# Shaping a minibinder against a Nevskiales nucleotidyltransferase

The target was a nucleotidyltransferase from Nevskiales, possibly a single domain of the protein.

Target sequence: MGKRAIGFQREIVAEAARLICEERLTDYRLAKQKAAERLGLSARSQMPENALIHEAVIEYQRLFGGAEYAEHLQALRRTAVRAMKLLAEFTPRLVGATVTGATTDAHLVRLHGFADKPEMLDMFLQNRNIPYETSDRRYRYPDGRIDDVPTCEFLAGEIGVEIAMFPVEDLRRAPLSPHDGLPMKRLTLEQAERLAEEPIDIAS

Starting minibinder, 78 residues: NRRAFIFQIRRNLVRLRRARNGYQIRFYYRYILRQIRRYAERNGIDVDFDDFDFDSLEDRDAESALRRLRRLLRRVLR

The two are predicted to dock like this:
């Protein structure tokens, strides 16, 4: 019985976090696969949990990202606040890496919005002549429900803003985070404003 | 119709020309391509838009992206 299995997991986690932060792989599943391949461990069926990768990315950026990481994260948070003010009629909530600090040089803010019909966001953007793309994103809920939720993405300067449009009744029912399997933390505008004013924790 | 299309396309071409990173270049290229595709479909113009997919560009800088879209526009606008 070897203690190498624990070290093996730690090696994949560290390499995956490095790939995400230094080689700009944003897909955790792909980062884990590539890490395992580079370490000669791809034949194993047990991959580390995404929550470990998420925490390792935050720690990597805190230790090695420096002022550039802090400035970028602050730019994302300030952009999120501006976008949430623009989209106020959709009760926007800030989610994802911009909240947790698990960012890299990625240029995307993620929001949840709420409306009776998702087409209301399309019309809103069209009426303002804002170029946008549409897609969808799959969400899983604590009760086992799985939904494909329509999304719009538009640019706020150099930073992209993705907003997933939920039915109004889902405002009180957050989907699960893909990183830790718990209900996603959804920040209100007021909470996002406070977050955007906080100093970013980096090693000094 | 045609004038409105040209006006909007020119606005978005300016946004693409002023793009500062690869994310902005890809975003505006794909949006402009979609506008051109809709115009061509509405007017019965037959172009293979797969030949103009962003990933088909050898060079993905703003100038190369603009050159490709201008070529497409010449075909669509005659």
């Amino acid at each position: 019985m070897g203690k190498r299995a624990i070290g093996f997991q730690r090696e994949i986690v560290a390499e995956a976090a490095r790939l995400i932060c230094e080689e700009r792989l944003t897909d955790y599943r792909l980062a884990k696969q590539k890490a395992a391949e580079r370490l000669g461990l791809s034949a194993r069926s047990q991959m580390p949990e995404n929550a470990l990768i998420h925490e390792a990315v935050i720690e990597y950026q805190r230790l090695f990202g420096g002022a550039e990481y802090a400035e970028h994260l602050q730019a994302l948070r300030r952009t999120a606040v501006r976008a949430m003010k623009l989209l106020a009629e959709f009760t926007p909530r800030l989610v994802g890496a911009t909240v947790t600090g698990a960012t890299t040089d990625a240029h995307l803010v993620r929001l949840h919005g709420f409306a009776d019909k998702p087409e209301m966001l399309d019309m809103f953007l069209q009426n303002r002549n804002i170029p946008y793309e549409t897609s969808d994103r799959r969400y899983r809920y604590p009760d086992g429900r799985i939904d494909d939720v329509p999304t719009c993405e538009f640019l706020a300067g150099e930073i992209g803003v993705e907003i997933a449009m939920f039915p109004v009744e889902d405002l009180r029912r957050a989907p699960l985070s893909p990183h830790d399997g718990l209900p996603m933390k959804r920040l209100t505008l007021e909470q996002a404003e406070r977050l955007a004013e906080e100093p970013i924790d980096i090693a000094s | 119709n045609r004038r409105a299309f040209i006006f909007q396309i020119r606005r978005n071409l300016v946004r693409l020309r002023r793009a500062r990173n690869g994310y902005q270049i890809r975003f505006y290229y794909r949006y402009i391509l979609r506008q051109i595709r809709r115009y061509a479909e509405r007017n019965g113009i037959d172009v293979d838009f797969d030949d103009f997919d962003f990933d088909s560009l050898e060079d993905r800088d703003a100038e190369s992206a603009l050159r490709r879209l201008r070529r497409l526009l010449r075909r669509v606008l005659r």

The target site combined strand residues, including E133, T134 and E153 to L155, with loop residues such as P131, Y132, E158 and D105 to L108. It offered acidic side chains, hydrophobic surface and backbone groups available for hydrogen bonding.

All structures and binding outcomes here were computational estimates, and none was measured. A script chose the binder substitutions, and each candidate was built on and compared with the best design so far, called the reference.

## 1. Y23->N

The Y23->N variant showed poorer predicted binding. A small amide replaced an aromatic ring in binder helix 2. Neither this candidate nor the starting design could be placed reliably on the target, so contacts could not explain the loss.

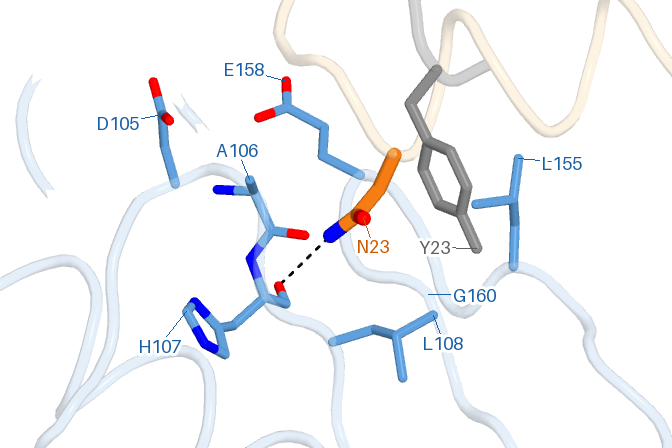
Y23->N near target D105 to L108, L155, E158 and G160, with the old side chain gray, the new one orange and target residues blue. These views use one predicted model apiece and draw its polar contacts as dashes; the text goes by what most predictions agree on, which may be fewer bonds.

## 2. N12->L + R20->Y + F27->Y

The modelled interaction of the N12->L + R20->Y + F27->Y variant lost strength against the reference. Helix 1 gained a hydrophobic side chain, a loop lost a positive charge and helix 2 gained a hydroxyl. The binding geometry was uncertain, and no single substitution could be blamed.

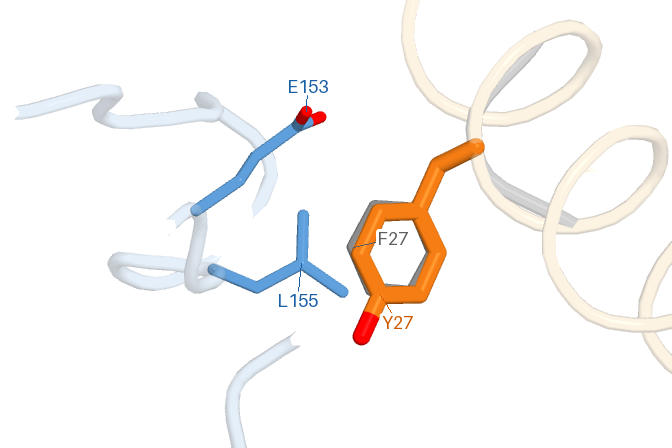
F27->Y near target E153 and L155, with the old binder laid onto the new pose.

## 3. N21->H

Predicted affinity after N21->H was essentially unchanged. An imidazole replaced an amide in a binder loop, with no dependable placement for either design.

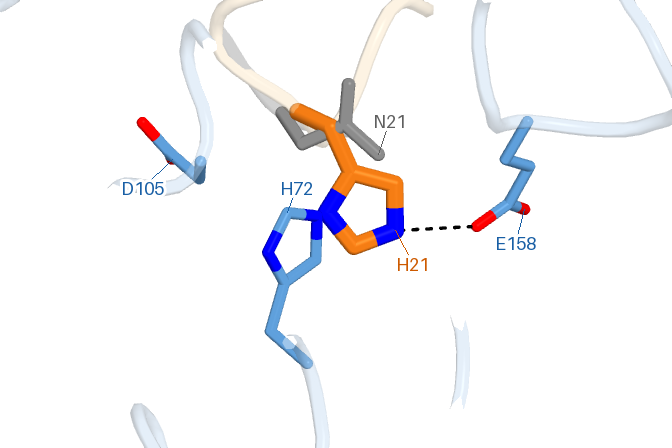
N21->H near target H72, D105 and E158, with the old binder superimposed on the new pose.

## 4. N21->I

The N21->I variant showed about the same computed binding as the reference. A branched hydrophobic side chain served this loop no better than histidine had, and the docking remained unresolved.

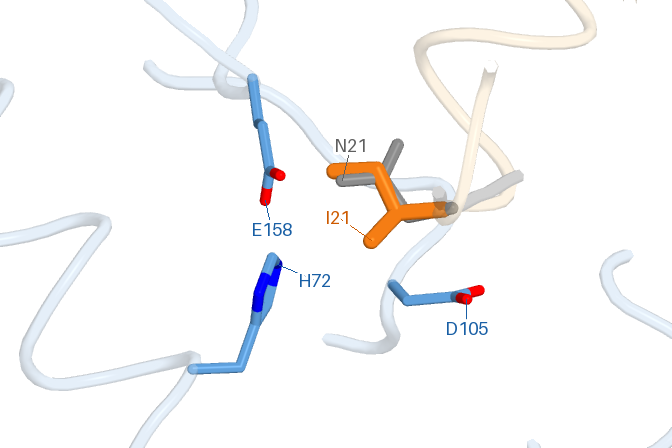
N21->I near target H72, D105 and E158, with the old binder fitted to the new pose.

## 5. Y23->Q + S56->P

The predicted interaction weakened with Y23->Q + S56->P. An amide again displaced the tyrosine ring, while proline would have restricted a loop's backbone. Their effects could not be separated, and there were no trustworthy contacts to consult.

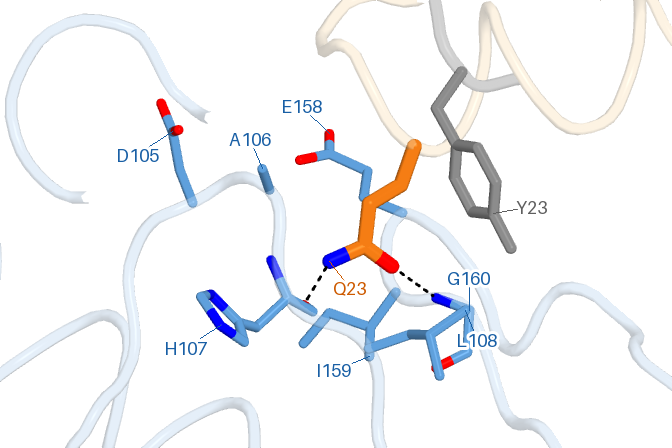
Y23->Q near target D105 to L108 and E158 to G160.

## 6. F27->W

Expected affinity after F27->W was reduced. The larger indole may have been harder to accommodate on helix 2, although neither model was certain enough to show this.

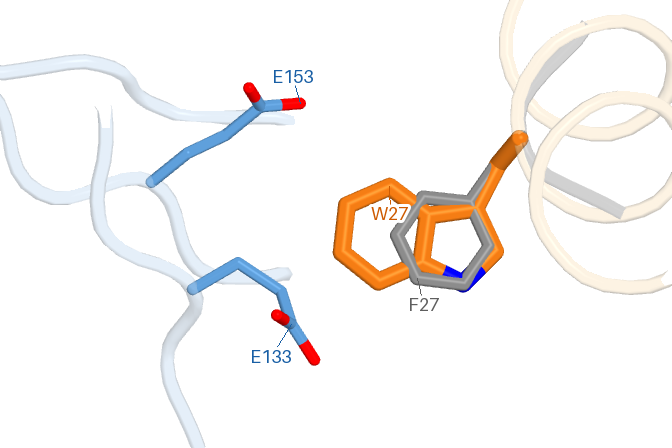
F27->W near target E133 and E153, with the old binder laid onto the new pose.

## 7. R34->N

The R34->N variant showed weaker predicted binding. Helix 2 lost both reach and a positive charge at this position, but the uncertain geometry left the cause open. The starting design was still the reference.

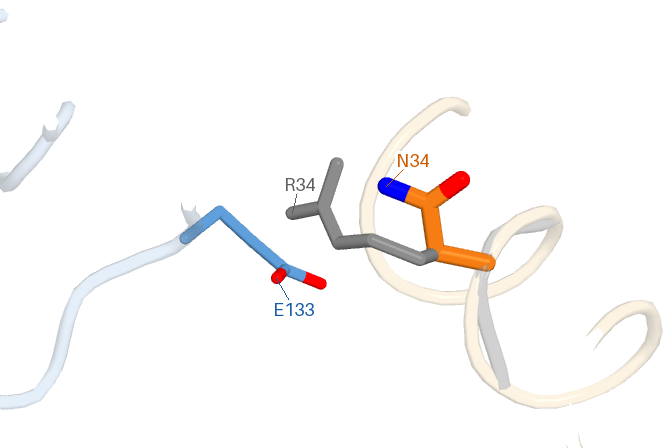
R34->N near target E133, with the old binder superimposed on the new pose.

## 8. R10->K + N21->S + R30->K

The modelled interaction of the R10->K + N21->S + R30->K variant gained strength over the reference. The binder now had a credible position on the target. Its loop residue S21 grazed target E158, K30 in helix 2 lightly touched target E133, and K10 in helix 1 made no lasting contact.

Both lysines kept a positive charge on a smaller end group, and serine made the loop less bulky. Such light contacts did not explain the gain or single out its source. All three substitutions were carried forward.

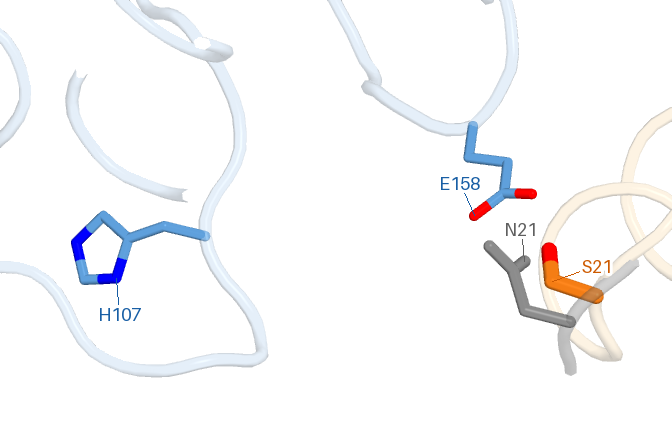
N21->S near target H107 and E158.

## 9. N12->Y

Predicted affinity fell after N12->Y. In the reference, N12 on helix 1 only brushed target P131, and with tyrosine the binder no longer docked convincingly. A bulky ring may have fitted poorly at this edge of the interface.

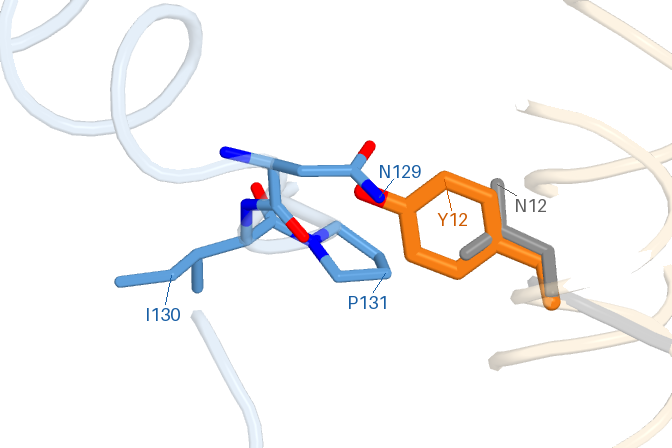
N12->Y near target N129, I130 and P131, with the variant laid onto the reference pose.

## 10. Q24->E + F27->Y + Y28->V

The Q24->E + F27->Y + Y28->V variant showed far poorer computed binding. All three positions lay on the contact face of helix 2. Q24 had rested against target L155, G157 and E158 and hydrogen-bonded to the G157 backbone. F27 had covered target P131 to E133 and E153 to L155, while Y28 had leaned on target P131 and L155.

The candidate had no reliable placement. Glutamate would lack the amide's hydrogen-bond donor and bring negative charge near target E158, tyrosine added a hydroxyl, and valine offered less packing surface. Any of these could have contributed.

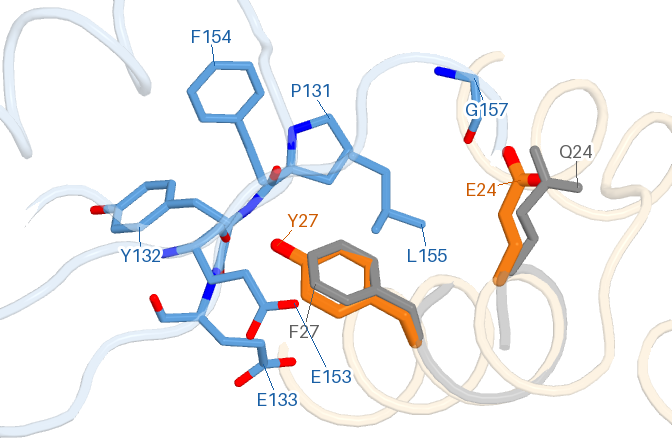
F27->Y and Q24->E near target P131 to E133, E153 to L155 and G157, with the variant fitted to the reference pose.

## 11. F27->Y

The predicted interaction lost much of its strength with F27->Y alone. Phenylalanine had nestled between target P131 to E133 and E153 to L155, and one added hydroxyl left the docking uncertain. The patch probably lacked room for that group or a partner to repay the cost of burying it.

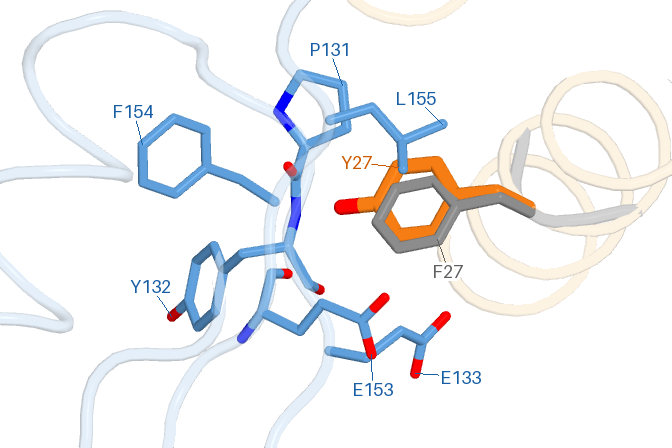
F27->Y near target P131 to E133 and E153 to L155, with the variant superimposed on the reference pose.

## 12. Q8->D + K30->R

Expected affinity after Q8->D + K30->R was reduced. Q8 on helix 1 had made glancing contact with target N129, as had K30 with target E133, and the candidate could not be positioned with confidence. Either the new negative charge or the return to arginine might have been responsible.

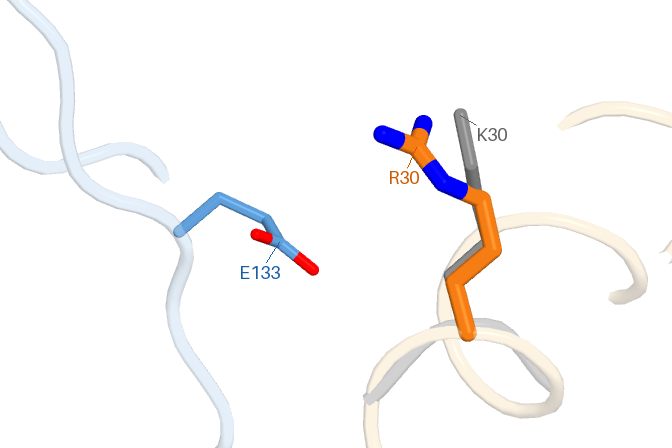
K30->R near target E133, with the variant laid onto the reference pose.

## 13. Y23->N

The Y23->N variant showed better predicted binding and became the reference. Y23 had hydrogen-bonded to target E153 and lain against target L155 and G160. N23 instead sat against target I159 and G160 and hydrogen-bonded to the G160 backbone, a task suited to a short amide.

Other contacts shifted too. Binder S21 gained a hydrogen bond to the backbone of target E158, K30 a salt bridge with target E153, and Y31 contact with target E133. Binder R11 let go of target N129, and R15 of target N129 and P131.

The same substitution had been unfavorable in the starting design. Its value thus appeared to depend on one or more substitutions from candidate 8, which may have let helix 2 take advantage of the smaller side chain.

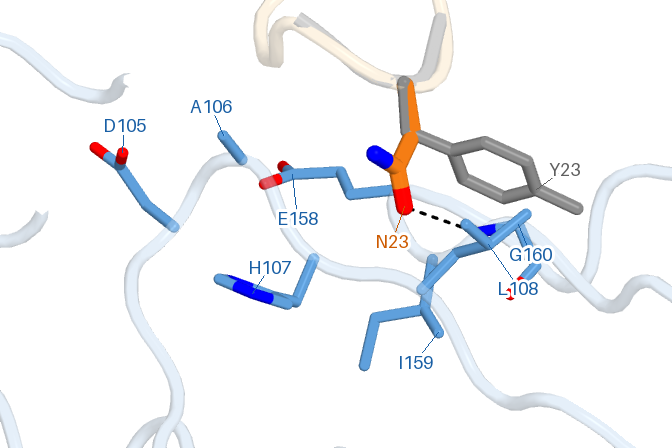
Y23->N near target D105 to L108 and E158 to G160, with the old binder fitted to the new pose.

## 14. F7->R + G22->Y

The modelled interaction of the F7->R + G22->Y variant gained greatly in strength. Position 7 on helix 1 had no stable target contact before or after. G22 on helix 2 had none either, but Y22 reached target R24, D105 and A106.

A broad ring where there had been no side chain extended the interface and was the likelier source of the gain, although it was never tested alone. Both substitutions were kept.

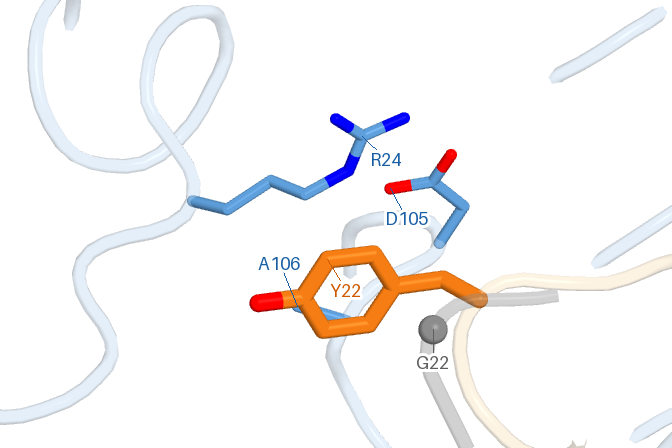
G22->Y near target R24, D105 and A106.

## 15. F27->V

Predicted affinity dropped sharply after F27->V. Valine still touched target E153 and L155 but lost the ring's contacts with target P131, Y132, E133 and F154. Binder Y22 also parted from target D105, and Y31 from target P131.

Valine was apparently too small to span the patch. Since tyrosine and, in the starting design, tryptophan had also fared worse, the position seemed to need both the size and the nonpolar character of phenylalanine.

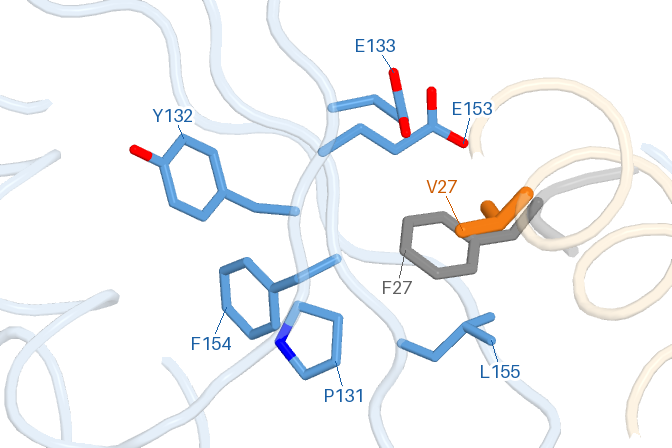
F27->V near target P131 to E133 and E153 to L155.

## 16. D51->A

The D51->A variant showed essentially unchanged computed binding. Neither side chain in this binder loop engaged the target consistently, which probably explained why removing the charge mattered little. The reference kept D51.

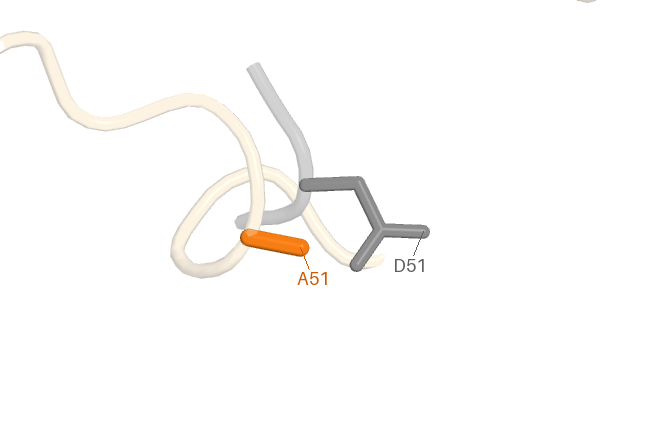
D51->A, with no target residue close enough to be drawn.

## 17. R34->Q

The predicted interaction gained strength with R34->Q, and the substitution was kept. R34 on helix 2 had hydrogen-bonded to the backbone of target Y132 and both packed against and formed a salt bridge with target E133. Q34 gave up the salt bridge, kept the other contacts and added hydrogen bonds to the backbone and side chain of target T134.

Binder K30 now formed a salt bridge with target E133, perhaps compensating for the arginine, while F27 and Y31 lost contact with that glutamate. Asparagine in candidate 7 may have been too short for the bonds glutamine made, though it was tried in a different background.

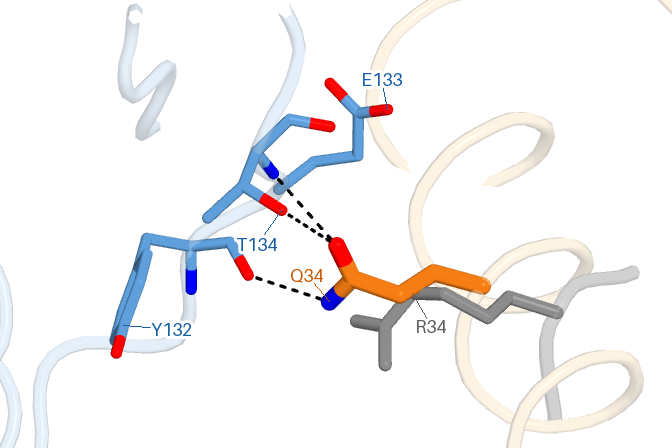
R34->Q near target Y132, E133 and T134.

## The resulting design

Candidate 17 was the best overall, with far stronger predicted binding than the start. It carried F7->R + R10->K + N21->S + G22->Y + Y23->N + R30->K + R34->Q, and its interface was modelled with confidence.

Final sequence: NRRAFIRQIKRNLVRLRRARSYNQIRFYYKYILQQIRRYAERNGIDVDFDDFDFDSLEDRDAESALRRLRRLLRRVLR

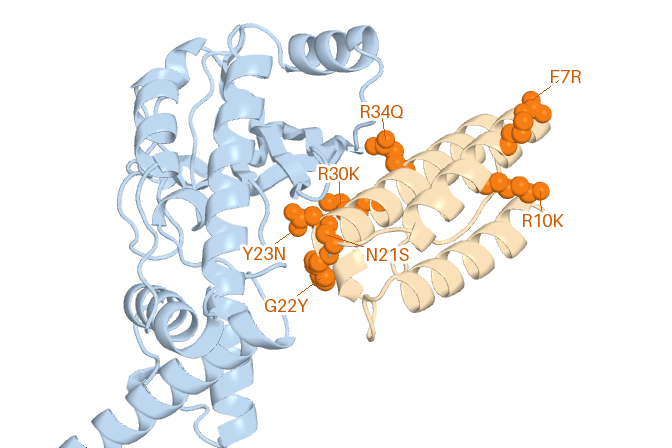
The final complex, with the target pale blue, the binder pale orange and side chains that differ from the start as orange spheres.

## What this target wanted from a binder

The predictions favored an interface carried by binder helix 2 and the loop before it. At its center was phenylalanine at position 27, spanning target P131, Y132 and E153 to L155, with binder Y28 and Y31 packing alongside. Tyrosine at 22 appeared to be a useful extension toward target R24, D105 and A106.

Around these rings, the models favored neutral polar residues that hydrogen-bonded to the target backbone: serine at 21, asparagine at 23, and glutamine at 24 and 34. Basic residues met the acidic surface, with binder R20 pairing with target E158, R26 with target E153, and K30 with target E133 and E153. Several of these preferences rested on modelled contacts rather than isolated substitutions.

The predictions argued most clearly against shrinking, enlarging or hydroxylating binder F27, and also against tyrosine at 12. Acidic residues at 8 and 24 and valine at 28 were suspect, but appeared only in combinations. Asparagine at 23 was favored only after other positions had changed, so a substitution rejected in one background could be worth trying in another.